Target, the medium/long-chain acyl-CoA thioesterase YigI from Pseudomonadota (possibly one domain of it): MFDPIKRARDSYARQNFLRFLGTELESLEPGRCTITLAIRPELTQQHGFAHAGVITTLADTAAGYAAYSTMPENASVLTVEFKVNLIKPAMGQALRAEANTIKAGRTLSVVEANVFAIDGGNEALAARMQATMMCLAGKADDPSISQRQETERKN
Starting binder, a nanobody: QVQLVESGGGLVQAGGSLRLSCAASGYTLSSYRFGWFRQAPGKEREGVAAMIGASGKPLYADSVKGRFTISRDKGKNTVYLQMDSLKPEDTATYYCAAKKFSRSYGGYDQWGQGTQVTVSS

Predicted starting complex, target first:
Amino acid sequence: MFDPIKRARDSYARQNFLRFLGTELESLEPGRCTITLAIRPELTQQHGFAHAGVITTLADTAAGYAAYSTMPENASVLTVEFKVNLIKPAMGQALRAEANTIKAGRTLSVVEANVFAIDGGNEALAARMQATMMCLAGKADDPSISQRQETERKN
Amino acid sequence: QVQLVESGGGLVQAGGSLRLSCAASGYTLSSYRFGWFRQAPGKEREGVAAMIGASGKPLYADSVKGRFTISRDKGKNTVYLQMDSLKPEDTATYYCAAKKFSRSYGGYDQWGQGTQVTVSS
């Protein structure tokens, strides 16, 4: 039986960039995703705050997997666009991105995400994102399956 | 029926140690985010220590870093706060808090009744 949550977790595990950053997938359920990241010096900007690019990556990733968890079998997800507002400097020891799908359309999903900076359990909203995600129907996320599907279609 | 019950508080002289326990009956510890908070009279509740992510990586407020240690024991279904080198400013009611990972949206929403820690000079 197709399991969209397992598929999304497997996709997450294949992302080299997330492994490089050291993210953890805290929770994933239909339409919702939470991802955490320990802030280490390599991820900070010149004043010791988490770099805006890291914050944005975490929000985008959470939004993508929130949407992907609602998509049909043999689909992959692609970010189309987003807007992120950086509300407060992200000072702390960790970040948590929480994403919620606002609308899961046939082709496009609208997703929101909030990123919190965490310091000893205290939390402050650092960023808010709204994103549009596209469902690429008929193209599996696993490259080995995608290659096979492409070959079968040509035959 | 999930319940958080703190214990291990008391009166201690400055420089001393205490170990707080949070019995988490009805919880599966690997499915929840846990933290320790404290509130002194006339002050807002503040976070002291937390475990974040599925790995349970510990985080500490600057005021307690190096002195306090958060941990958990899944076999006993208990979360701990080891407090060393206590100072009078650590005097507060200490609370254990939890949030289920599957309901991660928002902050901690399950709280114990608290245990008093008083550090005399």

The site lay mainly on target strands, with E24 to E29, R32 to A38, Q93 to N100 and F116 to E123 supplying most of it and a loop at G120 and G121 completing it. It mixed acidic residues (E24, E26, E98, E123) with a small apolar patch around A94 and I118. Residues are numbered sequentially along each chain, not by an antibody scheme.

All three binder loops took part. In CDR1, R33 formed a salt bridge with target E26, though it also sat near the like-charged R96. In CDR2, I52 and L59 covered the apolar patch, while G53, A54 and S55 hydrogen-bonded to E24 and E26. In CDR3, F101 lay against E26 and S27, and Y105 against E98. Framework residues G47, V48 and A49 made backbone hydrogen bonds to N122 and G120. Structures and outcomes alike came from computer models; no effect described here has been checked at the bench.

The first step combined S55→R in CDR2 with K99→R in CDR3. S55 had hydrogen-bonded to target E24 through both backbone and side chain; K99 had no steady partner. Computed binding hardly moved, and the template stayed as it was. R55 now formed a salt bridge with E24, and R99 formed one with E26, but R33 lost its own salt bridge with E26. The likely reason for the tie is that one arginine replaced another at the same acidic residue.

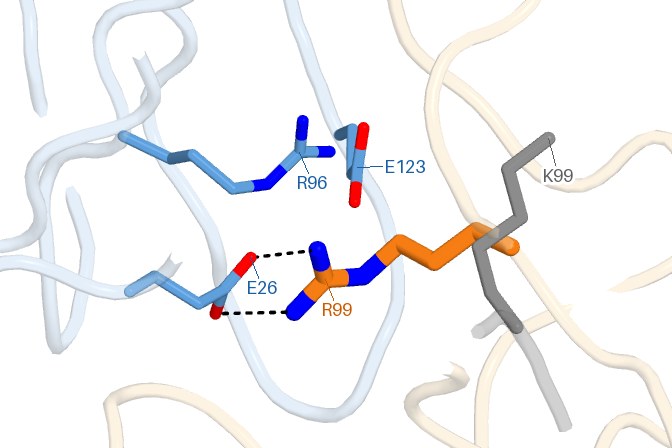
Close-up of K99→R near target residues E26, R96 and E123, with the old side chain gray, the new one orange and the target's residues blue. Only one of the repeated predictions is pictured each time, with dashes for its possible hydrogen bonds; the description keeps to bonds found in a majority of the models.

The next step was G107→R, late in CDR3, where the glycine came only marginally near target E123. The replacement was predicted to destabilize the complex strongly, and the template was kept. The model no longer placed the binder with confidence, so there were no new contacts to read. An arginine might have been expected to suit a glutamate; perhaps its size was the problem where glycine had been.

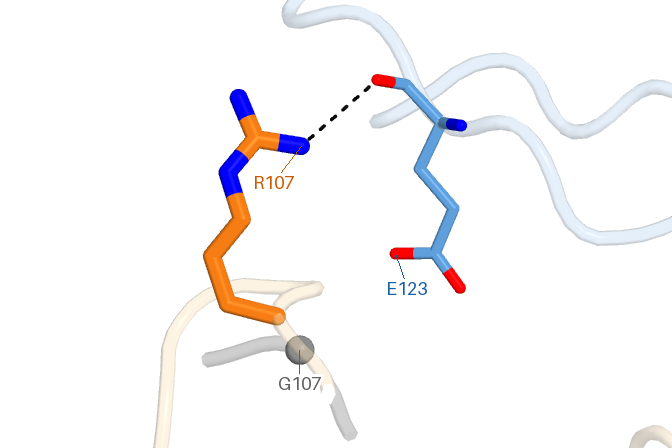
Close-up of G107→R beside target residue E123.

F101→S followed, also in CDR3. The phenylalanine had rested on target E26 and S27. Computed binding went down sharply, the binding pose became uncertain, and the template did not change. Serine is small and polar, so the likely loss was the broad aromatic surface that F101 had offered.

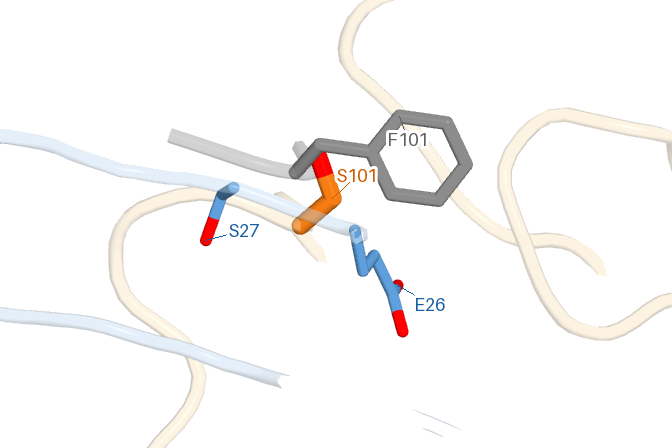
Close-up of F101→S beside target residues E26 and S27.

Y105→L tested another aromatic residue of CDR3, one that lay against target E98. The complex was predicted to be about as stable as before, and the template stood. L105 still lay against E98, which suggests that this position did not depend on an aromatic ring.

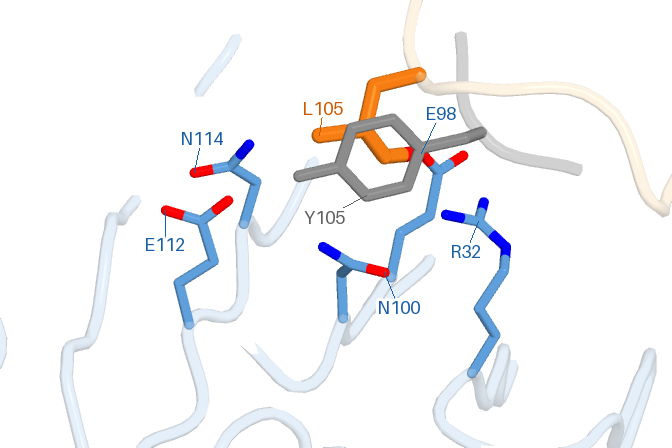
Close-up of Y105→L near target residues E98, N100 and E112, with R32 and N114 also drawn.

The following step paired R33→F in CDR1 with L59→S in CDR2. R33 held the salt bridge with target E26, and L59 covered Q93, A94 and I118. Together the replacements were predicted to destabilize the complex, and the template was retained. F33 kept only R96, while S59 hydrogen-bonded to Q93 and to the backbone of G120 but no longer covered A94 and I118. Losing a charge pair and apolar cover probably both mattered, though the step could not separate them.

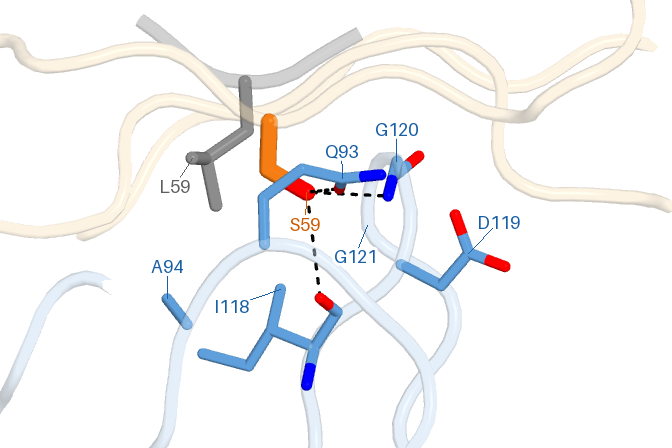
Close-up of L59→S near target residues Q93, A94, I118 and G120, with D119 and G121 also drawn.

Then came A54→K in CDR2 with S104→Q in CDR3. A54 had given a backbone hydrogen bond to target E24, and S104 had only brushed E98. This pair was predicted to stabilize the complex, and the design carrying K54 and Q104 became the new template. K54 kept the backbone bond and also lay against E26, despite sitting near the like-charged R9. Q104 reached R32 and E98 and hydrogen-bonded to T34 and to the backbones of C33 and A99. The longer polar side chains probably suited this polar, acidic surface, but the share owed to each is unknown.

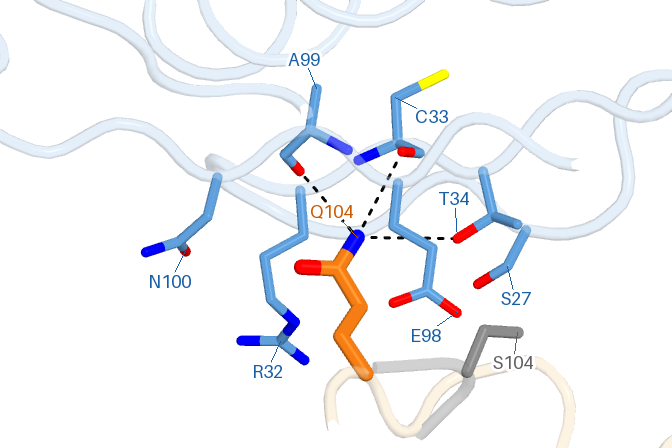
Close-up of S104→Q among target residues R32, C33, T34, E98 and A99, with S27 and N100 also drawn.

On this template, R33→H was combined with Q104→L. R33 still paired with target E26, and Q104 held the hydrogen bonds just described. Computed binding dropped heavily, and the template remained in place. No dependable pose survived to show new contacts. Histidine usually carries less positive charge than arginine, and leucine's side chain cannot hydrogen-bond, so either replacement could have contributed.

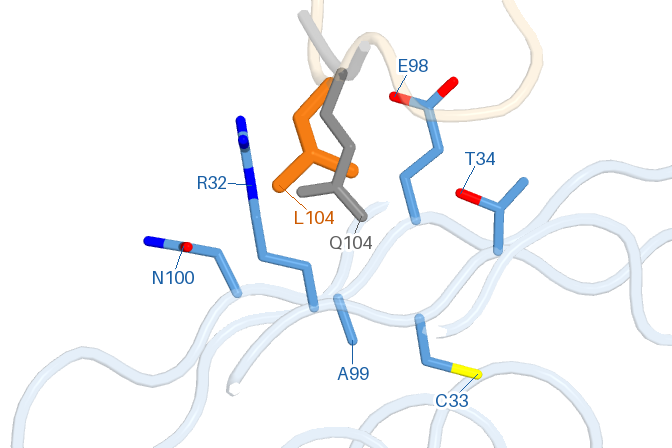
Close-up of Q104→L near target residues R32, C33, T34, E98 and A99, with N100 also drawn.

R33→Y plus F101→N came next, changing the partner of target E26 and R96 in CDR1 and the aromatic residue lying against E26 in CDR3. The pair was predicted to destabilize the complex severely, so neither replacement was carried forward. Again the model gave no trustworthy placement. The step removed a positive charge at 33 and an aromatic surface at 101, and could not say which loss weighed more.

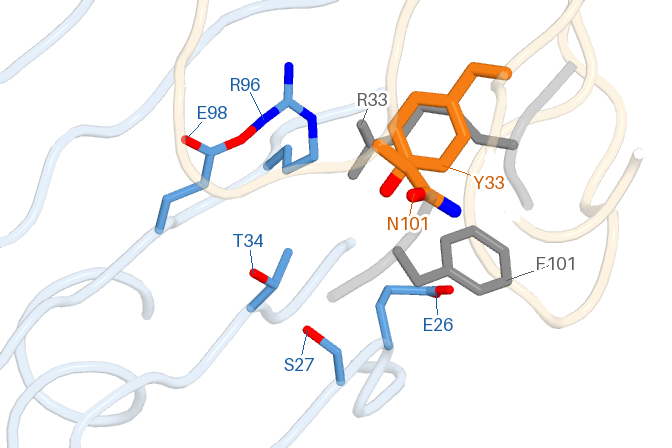
Close-up of R33→Y and F101→N near target residues E26, R96 and E98, with S27 and T34 also drawn.

S55→R returned, this time alone and beside K54. S55 was still hydrogen-bonding to target E24 through backbone and side chain. Here computed binding went down by a large margin, and S55 stayed in the template. R55 kept the backbone bond and lay against E24, but the salt bridge seen in the earlier pairing did not appear. Two neighboring positive side chains may have repelled each other, although the contacts alone do not account for so large a drop.

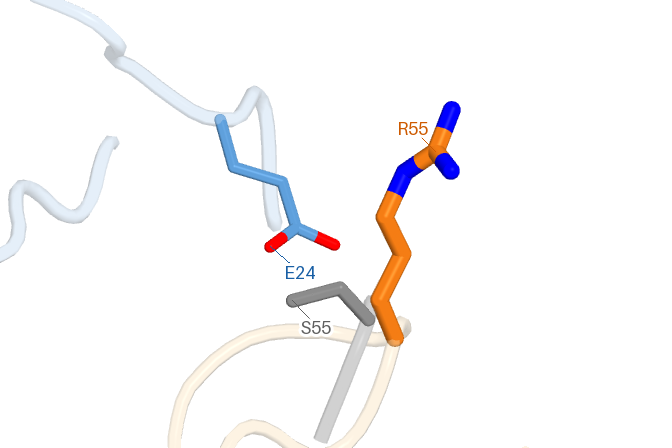
Close-up of S55→R beside target residue E24.

G53→V addressed a CDR2 glycine that ran close to target E24, E26 and T36 with little firm contact. The replacement was predicted to be strongly destabilizing, and the template was left alone. The pose was lost, so the structure offered no direct explanation; valine's added bulk at a close approach is the likeliest one.

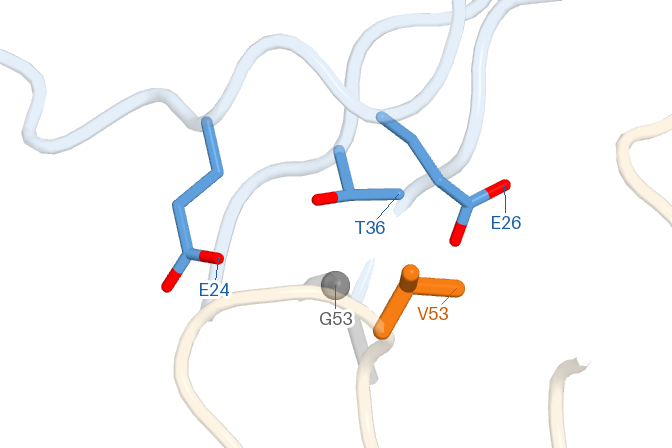
Close-up of G53→V near target residues E24, E26 and T36, with the variant laid onto the earlier design's pose.

S102→K and Q104→L were then tried together in CDR3. S102 lay against target E29, and Q104 held its hydrogen bonds to T34 and to the backbones of C33 and A99. The complex was predicted to be much less stable, and the template persisted. K102 still touched E29, but no salt bridge was seen. L104 lay against R32, E98 and N100 without any hydrogen bond, and Y105 lost its bond to N100. The missing polar contacts of Q104 are a plausible cause, though K102 cannot be excluded.

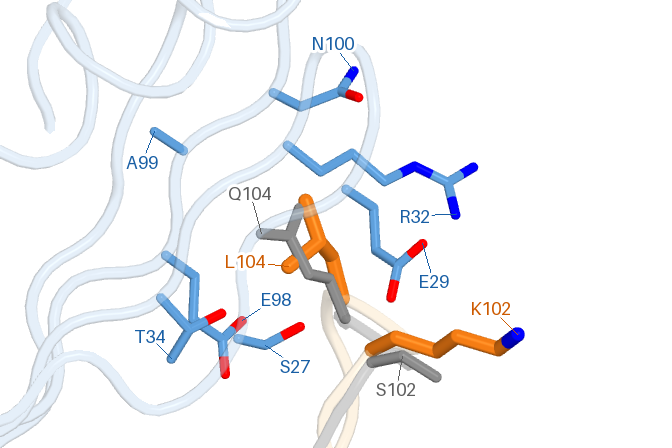
Close-up of S102→K and Q104→L near target residues E29, R32, T34, E98 and A99, with S27 and N100 also drawn.

Y105→G revisited the CDR3 position where leucine had been tried. In this template Y105 made a backbone hydrogen bond to target E98 and side-chain hydrogen bonds to N100 and E112. Computed binding went up, and the design with G105 became the template. The backbone bond to E98 remained, and G53 and G107 gained backbone bonds to E26 and E123. Q104, however, lost its bonds to T34 and to the backbone of C33. With contacts both won and lost, the gain is only partly explained; the tyrosine side chain at least seemed dispensable.

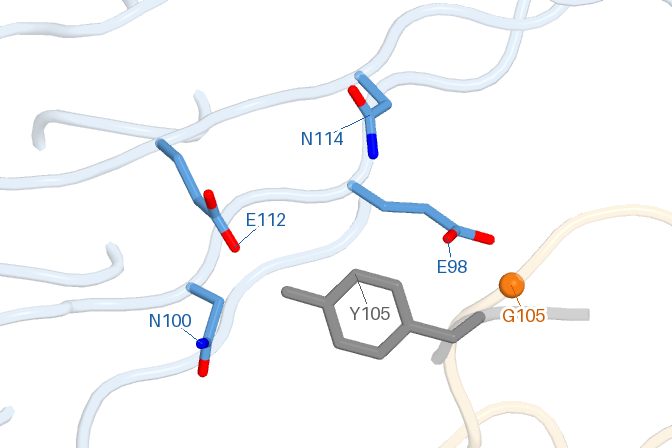
Close-up of Y105→G near target residues E98, N100 and E112, with N114 also drawn.

K99→R was repeated alone on the new template, where K99 again had no steady target partner. Computed binding stayed level, and the lysine was kept. R99 found no steady partner either. The replacement preserved the positive charge, which fits the flat result.

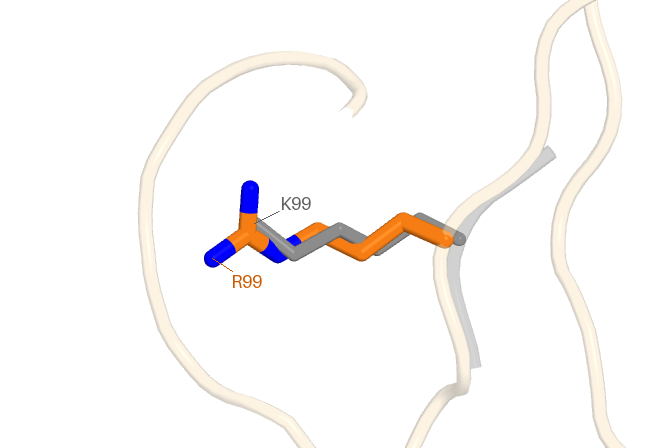
Close-up of K99→R, with no target residue near enough to be drawn.

R33→D reversed the charge at the CDR1 position that paired with target E26. The replacement was predicted to destabilize the complex, and R33 remained in the template. D33 merely grazed R96, and the salt bridge with E26 was gone. K99 formed a new one with E98, which evidently did not make up the difference. A negative side chain near the acidic E26 was probably unfavorable.

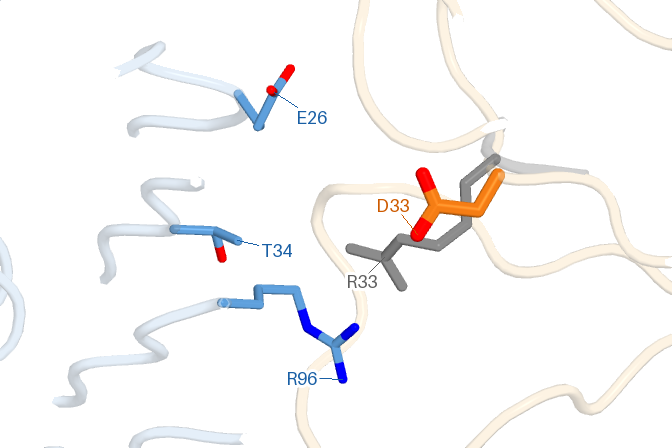
Close-up of R33→D near target residues E26 and R96, with T34 also drawn.

A50→L enlarged a small residue at the start of CDR2, close to target G120 and G121. Computed binding fell steeply, and A50 was retained. L50 lay against G121, but the neighboring backbone hydrogen bonds from G47 to N122 and from V48 and A49 to G120 disappeared. The larger side chain probably pushed this stretch away from the target.

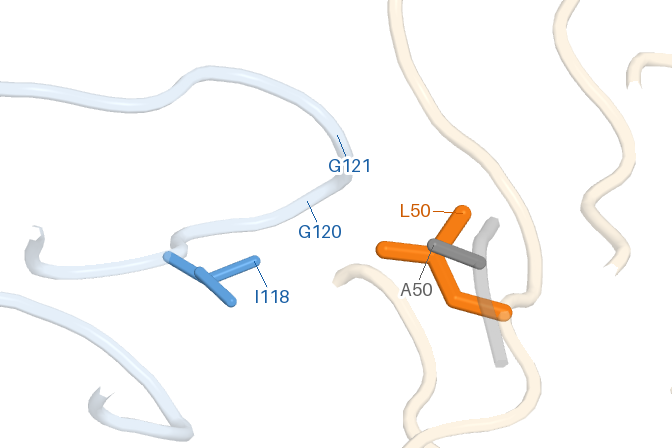
Close-up of A50→L near target residues G120 and G121, with I118 also drawn.

G107→Y went back to the CDR3 glycine, which now made a backbone hydrogen bond to target E123. The tyrosine was predicted to destabilize the complex, and the template was unchanged. Y107 lay against E123 but gave up the backbone bond, and S102 lost its own to R32. As with arginine here, a large side chain seemed poorly suited to the position.

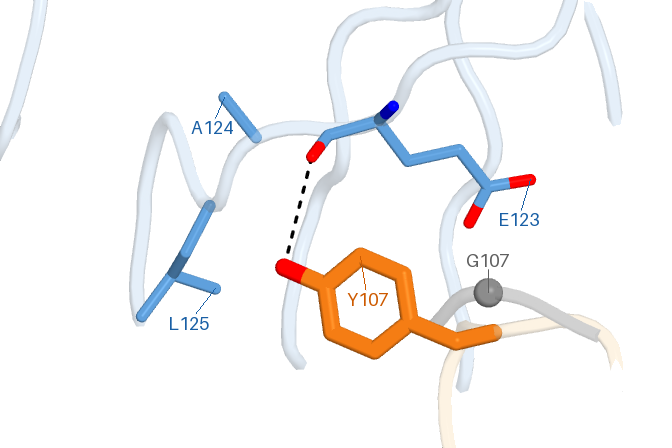
Close-up of G107→Y near target residue E123, with A124 and L125 also drawn.

L59→N was joined with G105→Y, which restored the earlier tyrosine. L59 covered target Q93, A94 and I118, and G105 held its backbone bond to E98. Together they were predicted to destabilize the complex greatly, and the template was not replaced. N59 hydrogen-bonded to Q93 and to the backbone of G120 but lost A94 and I118; Y105 made only glancing contact with E98, N100 and E112. Polar asparagine probably suited the apolar patch poorly, though the tyrosine may have shared in the loss.

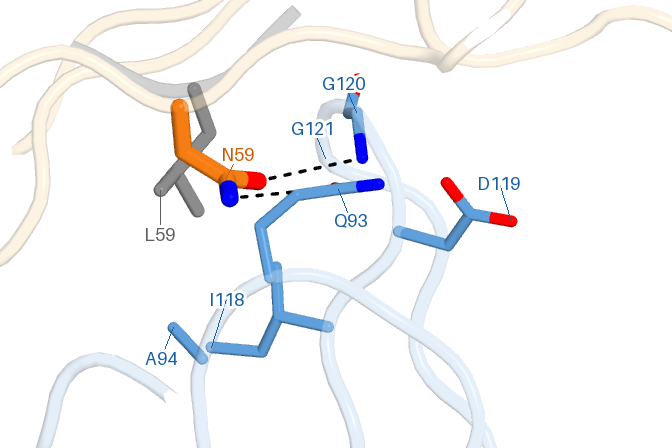
Close-up of L59→N near target residues Q93, A94, I118 and G120, with D119 and G121 also drawn.

The best design overall was therefore the starting nanobody with A54→K, S104→Q and Y105→G, predicted to bind far more strongly than the start.

Final design: QVQLVESGGGLVQAGGSLRLSCAASGYTLSSYRFGWFRQAPGKEREGVAAMIGKSGKPLYADSVKGRFTISRDKGKNTVYLQMDSLKPEDTATYYCAAKKFSRQGGGYDQWGQGTQVTVSS

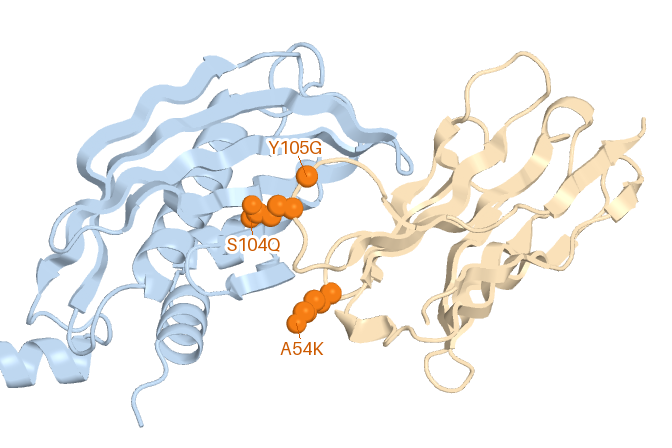
The whole final complex, with the target pale blue, the binder pale orange and the side chains that differ from the start shown as orange spheres.

What the predictions favored for this target was a positive side chain at 33 to pair with E26: aspartate alone did worse, while phenylalanine, histidine and tyrosine failed only in company with other replacements. They favored an aromatic residue at 101, where serine alone was strongly unfavorable. Position 59 seemed to want an apolar side chain over A94 and I118, although both polar versions were tested in pairs. At 104, a polar side chain able to hydrogen-bond around C33, T34 and A99 looked better than leucine, again with partners clouding the evidence. Lysine at 54 came in with Q104, so its own value is unproven.

Small residues were favored at 50, 53 and 107, where every larger side chain tried was unfavorable, and glycine at 105 outdid tyrosine. Serine at 55 was the safer choice beside K54, while lysine and arginine at 99 were interchangeable. The main things to avoid were bulk where the backbone ran close to the target, negative charge facing E26, and the assumption that any new contact with a glutamate would improve predicted binding.